# Design review: a minibinder against an ABM domain-containing protein

Target, an ABM domain-containing protein: MAETLEITTLRPAAGRTAKDFVEANADINAYLQRQPGFLWRRIVGTNDGRIIDIVAYDSLPHARAGAAGITGEMADSPVHATIDHDSVDWQITTALQYRM

Starting binder: SKELDIELDIDPDDKKALEKLAKKAIKKAKKKGAKKVNVKAKGEDLIVNIAAANPDGKFPAMLIFGDDLYLVVAREDEKGDYSVKIIN

Backbone model:
């Protein structure tokens, strides 16, 4: 199965840490578990202090719906205040190779 | 959360037009306390979902146009209008 990955690169907001971002995601994790086609999530840190947040879905339509709800159903999540929104790079990807 | 319906006289034919539509929708939404705006623009439908702002006034929004999603960052400027930039 070719996974559709939503990949977000970001820095924490001023005065916030990567730990703050991770902790603020409790409600987002629950939201994602309810989304059709959600498969897994990985939140990782880079050597230069950025966060890479990867959400996998079983299809592009499901990834689009899951992503849209972050600003819809989850508009009031505490996660938004932990993000420097000017730092964000956001992509929904196409798999070119899949190996297990 | 509160939802707003508006009609705008702008053709949504490129990213600059979408940013302009989003800017106008966000301004109206902020005035009315709405977090979702259903926009009709020259017979096309656009949805703008607006999330909570940071203490510095920056906030994300999502523009939904057909099958296309555009993540934006927005903020209020010193004139009380909004700047909007599509991230993708």
């Amino acid at each position: 199965m070719a996974e559709t990955l939503e990949i977000t690169t970001l820095r924490p907001a001023a005065g916030r840490t990567a730990k703050d971002f991770v902790e603020a995601n409790a409600d987002i994790n629950a939201y994602l578990q309810r989304q059709p086609g959600f498969l897994w999530r990985r939140i990782v840190g880079t050597n230069d202090g950025r966060i890479i947040d990867i959400v996998a879905y079983d299809s592009l339509p499901h990834a689009r719906a899951g992503a849209a709800g972050i600003t819809g159903e989850m508009a009031d999540s505490p996660v938004h205040a932990t993000i420097d929104h000017d730092s964000v790079d956001w992509q929904i990807t196409t798999a070119l190779q899949y190996r297990m | 959360s509160k939802e707003l319906d508006i009609e705008l006289d702008i053709d949504p034919d490129d990213k600059k037009a979408l940013e302009k539509l989003a800017k106008k929708a966000i301004k109206k939404a902020k005035k009315k306390g709405a977090k979702k705006v259903n926009v009709k623009a020259k017979g096309e439908d656009l949805i703008v979902n607006i999330a909570a702002a940071n203490p510095d006034g920056k906030f994300p929004a999502m523009l939904i146009f057909g099958d296309d999603l555009y993540l934006v960052v927005a903020r209020e400027d010193e004139k009380g209008d909004y700047s909007v930039k599509i991230i993708n």

All structures and binding outcomes here were computed, not measured.

Mutant 1. M62T replaced a binder strand methionine that lay against target A68, T71 and W90. It outperformed the starting design in silico and became the incumbent. Threonine gave up A68 and W90 but hydrogen-bonded to T71, suggesting that a short polar partner suits this hydroxyl. Binder N54 also gained contact with target H85, binder P55 with target A81, and binder D68 formed a salt bridge with target R64.

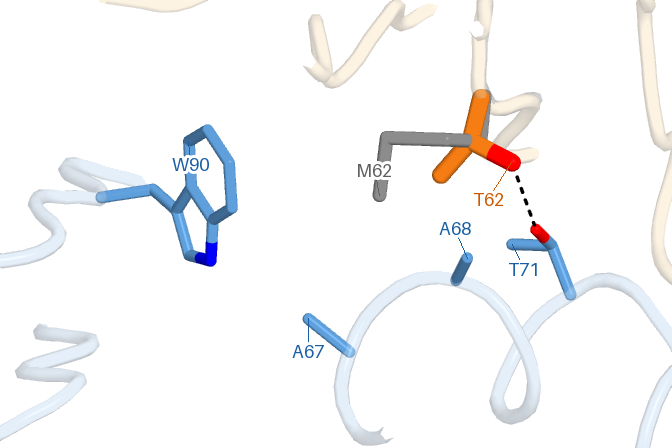
M62T beside target A67, A68, T71 and W90, with the old side chain gray, the new one orange and target residues blue. These views use one predicted model apiece and draw its polar contacts as dashes; only those that persist from model to model count as bonds in the text.

Mutant 2. A53K lengthened a binder loop residue that only grazed target A81. Computed binding fell sharply. Lysine found no lasting partner, while binder N54 traded its packing against target H85 for hydrogen bonds and binder P55 left target A81. The replacement may have unsettled the loop.

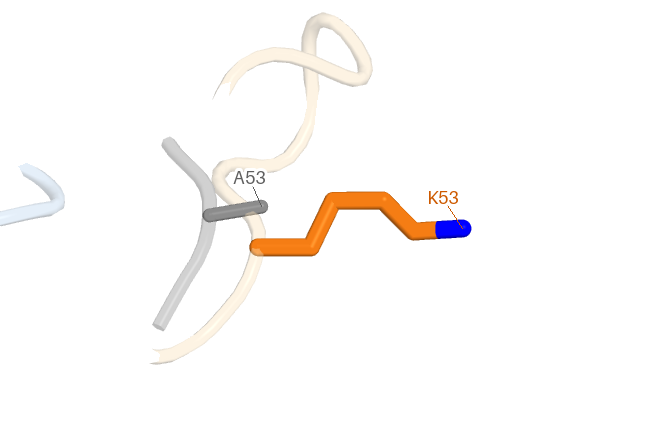
A53K, with no target residue near enough to draw.

Mutant 3. F59M changed a binder strand residue that brushed target H85. It underperformed the incumbent badly in silico. Methionine made no stable target contact, and binder N54 and P55 stopped packing against target A81. The aromatic ring may have supported that loop from within the binder.

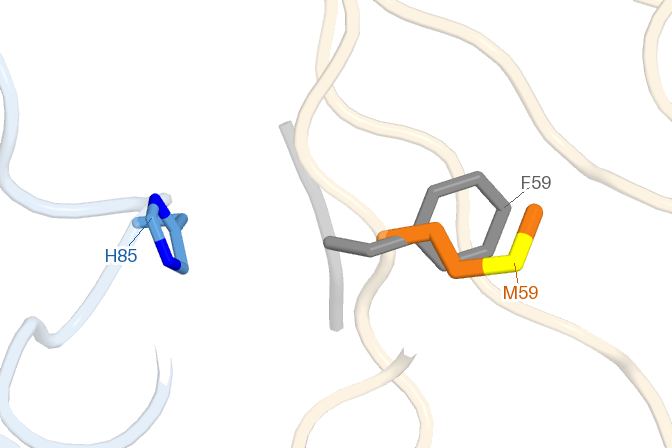
F59M beside target H85.

Mutant 4. I87M altered a residue near the binder's C-terminus that rested on target V88. Computed binding was essentially unchanged, so the incumbent stayed. Methionine only skimmed target H85, D86 and V88, while binder N88 settled against target W90, perhaps compensating.

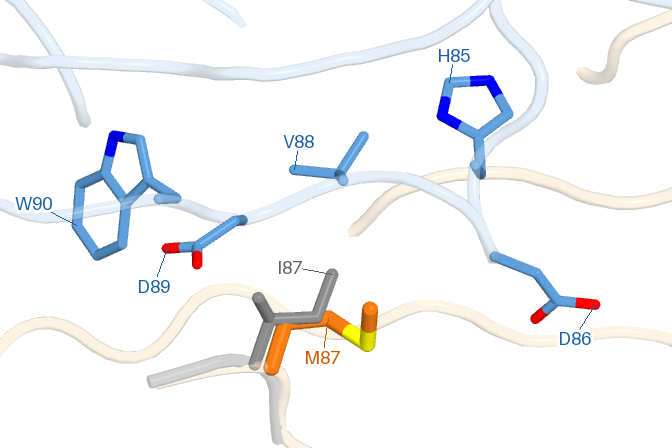
I87M with target H85, D86, V88, D89 and W90.

Mutant 5. N54Y replaced the binder asparagine that touched target A81 and H85 and hydrogen-bonded to the backbone of I83. This was expected to hurt binding severely. Tyrosine kept the packing but lost the hydrogen bond, and binder K58 left target H85. A compact amide probably reaches that backbone in a way a large ring cannot.

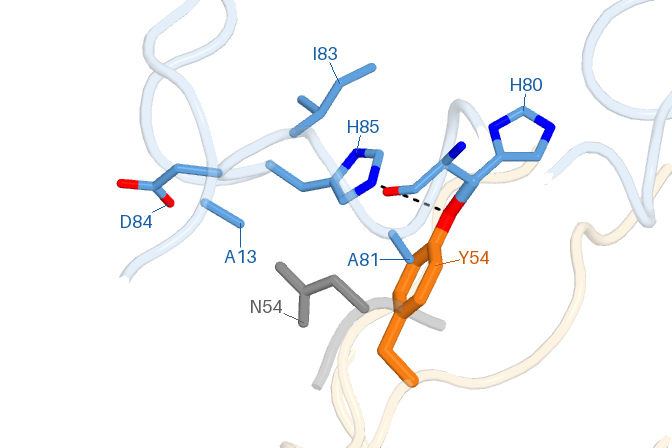
N54Y among target A13, H80, A81, I83, D84 and H85.

Mutant 6. A51L enlarged a binder loop alanine nestled against target T71, A75 and H80. Computed binding dropped steeply. No reliable bound arrangement emerged, so new contacts could not be assigned; the space probably fits little more than a methyl group.

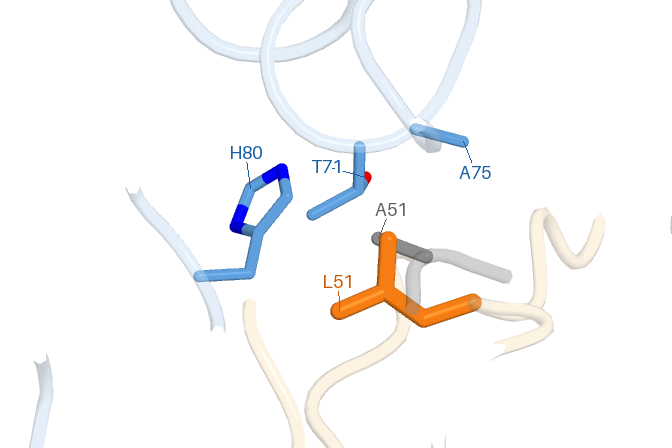
A51L with target T71, A75 and H80.

Mutant 7. D67T changed a binder loop aspartate whose backbone hydrogen-bonded to target R64. The mutant underperformed by a wide margin in silico. That bond survived, but binder N54 and P55 lost their packing against target H85 and A81, respectively. Removing negative charge near an arginine may have mattered, though the local contacts did not explain the result.

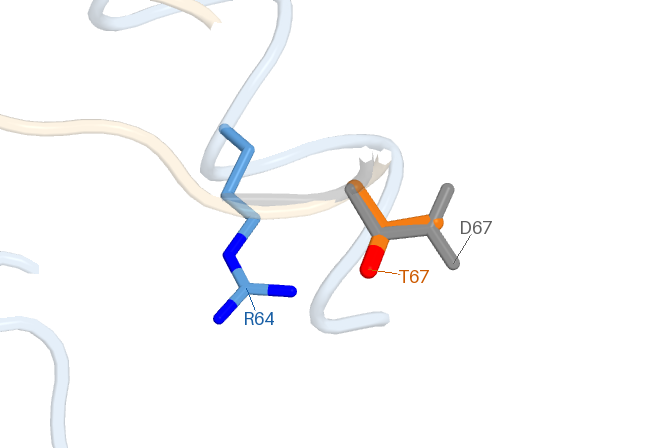
D67T beside target R64.

Mutant 8. E7K+P60A combined a charge reversal away from the interface with replacement of the binder proline that sat against target T71, H80 and H85. Computed binding went down. Binder K7 made no lasting target contact, and A60 barely reached target T71 and H85. Lost proline packing was a plausible cause, but neither replacement was isolated.

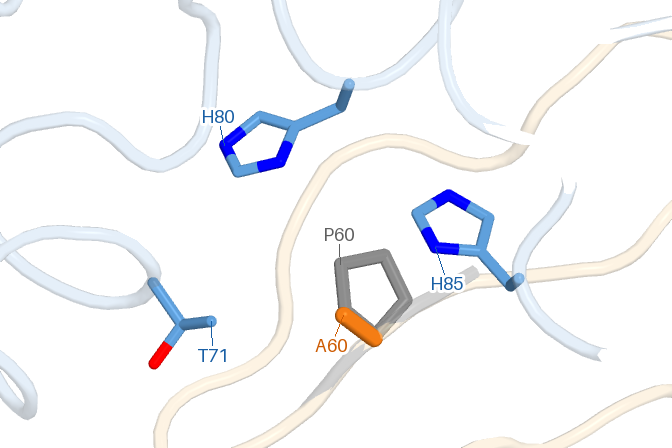
P60A with target T71, H80 and H85.

Mutant 9. I50L changed the branching of a binder strand residue in marginal contact with target T71 and A75. It was expected to hurt considerably. Leucine touched both just as lightly, yet binder N54 and K58 lost packing against target H85, and binder P55 left target A81. Isoleucine's shape may have helped position the following loop.

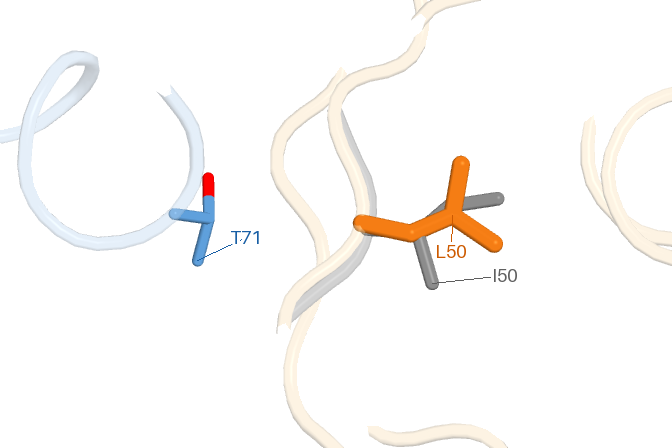
I50L beside target T71.

Mutant 10. N49S+A52N replaced binder N49, which lay against target T71 and G72, and binder A52, which shared a backbone hydrogen bond with target A75. The pair fell far short of the incumbent in silico. Serine lost G72; the new asparagine kept the backbone bond and added packing and a hydrogen bond with target D76. Those gains apparently could not offset the losses, which extended to target A81 and H85.

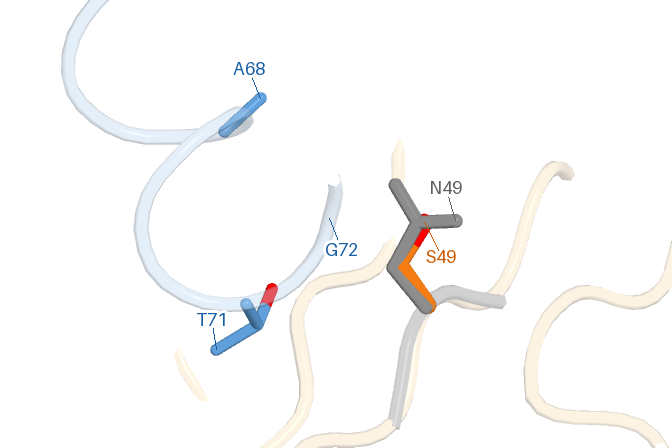
N49S with target A68, T71 and G72.

Mutant 11. A53P+R75K changed binder A53, which grazed target A81, and binder R75, which had no persistent target contact in the incumbent. Computed binding went up, and this mutant became the incumbent. Neither new residue added a contact, and binder K58 lost its salt bridge to target D84. Proline may have stiffened the loop where flexible lysine had not, but the gain could not be assigned to either replacement.

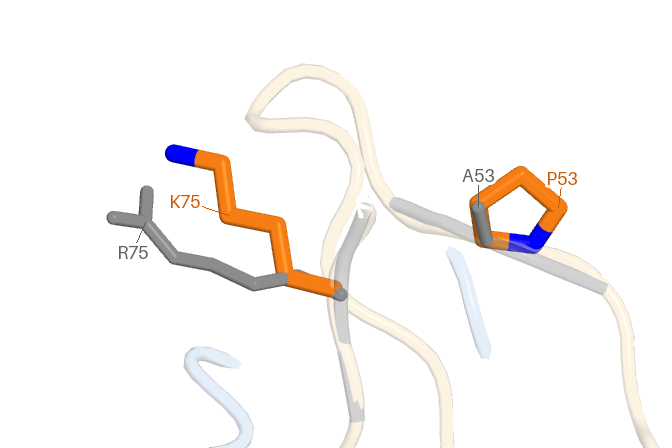
A53P+R75K, with no target residue close enough to show.

Mutant 12. N49L+P60A replaced binder N49, against target T71 and G72, and binder P60, against target T71, H80 and H85. Computed binding went down markedly. Leucine additionally reached target A68, but alanine lost H80 and only brushed the others. The extra hydrophobic contact apparently did not make up for looser packing around the histidines, though leucine itself may also have hurt.

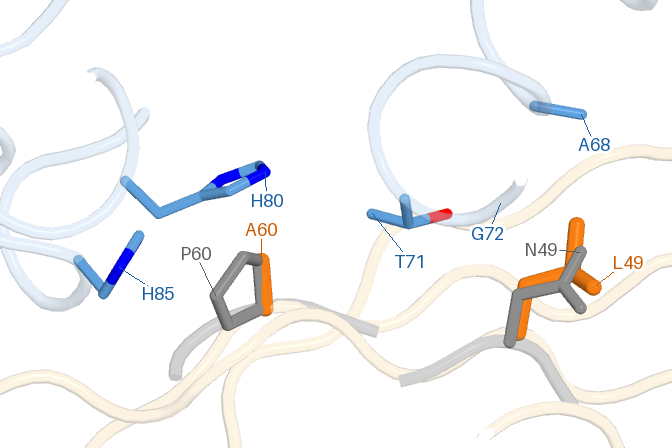
N49L+P60A with target A68, T71, G72, H80 and H85.

Mutant 13. P60A+L69V shortened that same binder proline along with binder L69, a strand residue touching target R64, A67, A68 and W90. The combination underperformed heavily in silico. Valine kept only R64 and A68, and alanine again made faint contact. A new hydrogen bond from binder N49 to the backbone of target A68 brought no rescue, perhaps because two patches had been thinned at once.

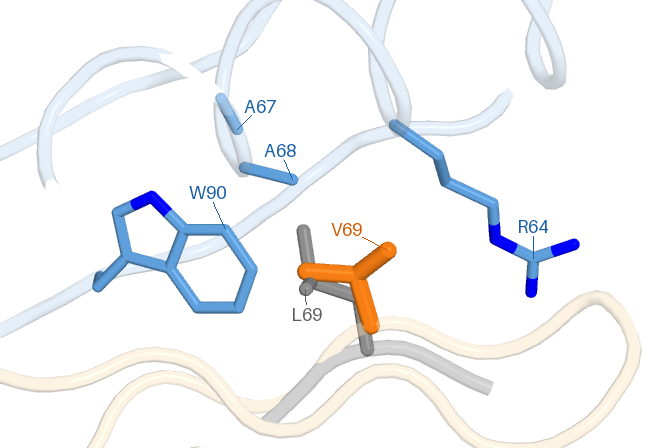
L69V with target R64, A67, A68 and W90.

Mutant 14. A52K+L69V paired the same leucine replacement with a change at binder A52, the backbone partner of target A75. This was expected to hurt binding. Lysine preserved that bond, touched target D76 and hydrogen-bonded to its backbone, but formed no salt bridge. Valine again lost target A67 and W90. Either change could have been responsible.

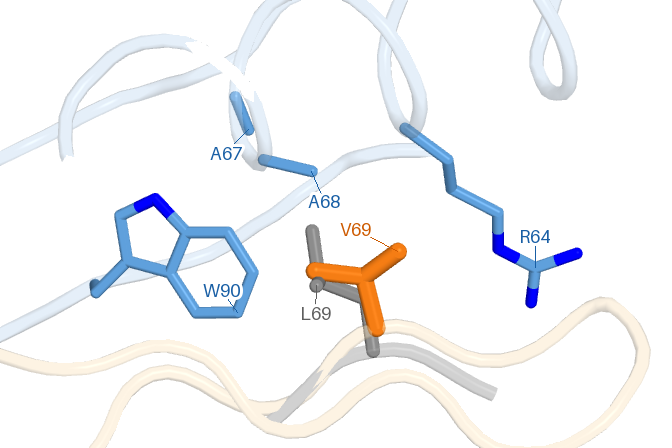
L69V beside target R64, A67, A68 and W90.

Mutant 15. A51F put an aromatic ring where the binder's alanine met target T71, A75 and H80. Computed binding plunged. As with leucine, the complex could not be modelled with confidence, strengthening the inference that this site has no room for bulk.

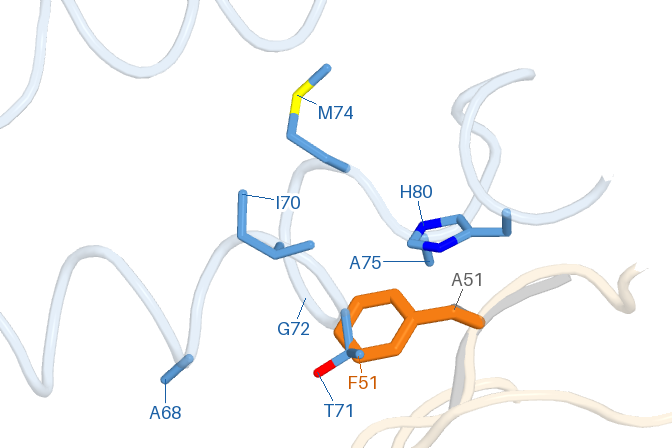
A51F laid onto the earlier design's pose, with target A68, I70, T71, G72, M74, A75 and H80.

Mutant 16. A52K+P60A replaced the binder's backbone partner for target A75 and its proline against target T71, H80 and H85. It underperformed the incumbent in silico. Lysine kept only the backbone bond, A60 made slight contact, and binder A51 left target A75. Binder N54 and P55 also lost packing against target H85 and A81, as in every P60A mutant, hinting that proline helped seat their loop.

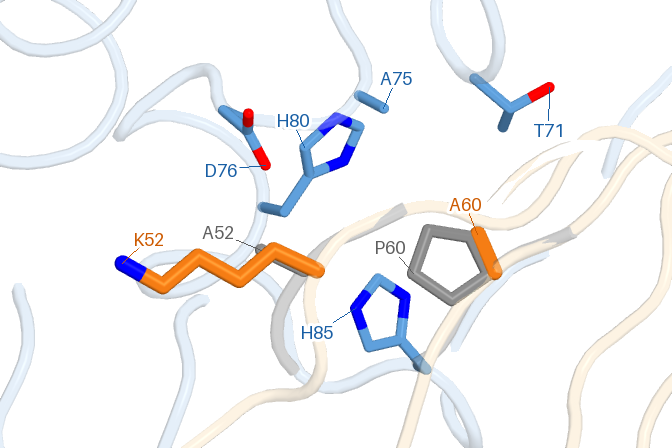
A52K+P60A with target T71, A75, D76, H80 and H85.

Mutant 17. I87V trimmed the binder isoleucine resting on target V88. Computed binding held about level, and the replacement was not adopted. Valine kept V88 and also touched target D89. Together with the methionine result, this suggested a tolerant position.

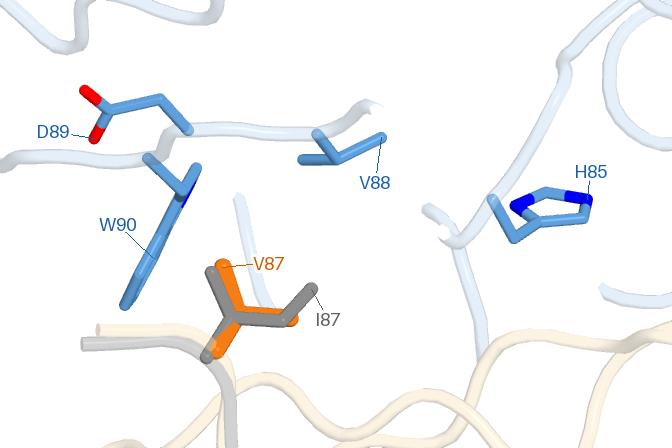
I87V with target H85, V88, D89 and W90.

Mutant 18. L69V alone shortened the binder leucine touching target R64, A67, A68 and W90. It roughly matched the incumbent in silico and was not kept. Valine lost A67 and W90, while binder I64 gained contact with target A68. This pointed to P60A and A52K, alone or in concert with valine, as the likelier liabilities in mutants 13 and 14.

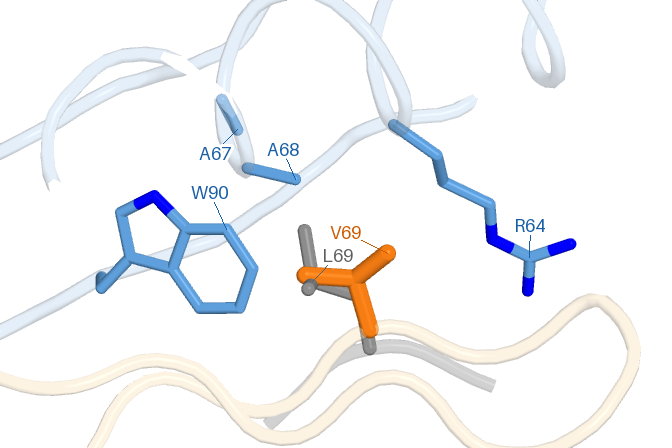
L69V near target R64, A67, A68 and W90.

The best design was mutant 11, M62T+A53P+R75K, which outperformed the start in silico and had a confidently predicted interface.

Final binder: SKELDIELDIDPDDKKALEKLAKKAIKKAKKKGAKKVNVKAKGEDLIVNIAAPNPDGKFPATLIFGDDLYLVVAKEDEKGDYSVKIIN

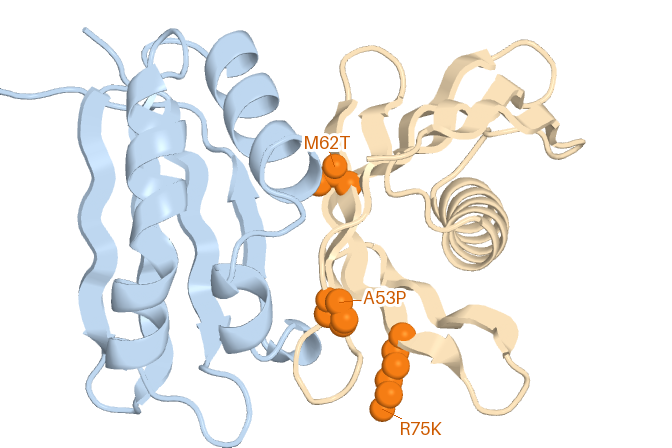
The final complex, with the target pale blue, the binder pale orange and side chains that differ from the start as orange spheres.

The predictions favored a close fit around target T71, A75, H80, A81 and H85. On the binder, that meant a small alanine at 51, asparagine at 54 to reach the backbone of target I83, and threonine at 62 to hydrogen-bond with target T71. Proline at 60, asparagine at 49 and alanine at 52 looked worth keeping, and proline at 53 worth adopting, although each was tested only in combinations. Binder I50, F59 and D67 were best left alone despite light or backbone-only contacts.

Around this center, the model placed binder K35, K58 and D68 in salt bridges with target D76, D86 and R64, respectively, and binder L69 and L71 against target W90. Binder positions 69 and 87 tolerated the other hydrophobic residues tried. The predictions argued against bulk at binder 51 or 54, lysine at 53, and changes that lift binder N54 and P55 from target H85 and A81, even when new contacts appear elsewhere.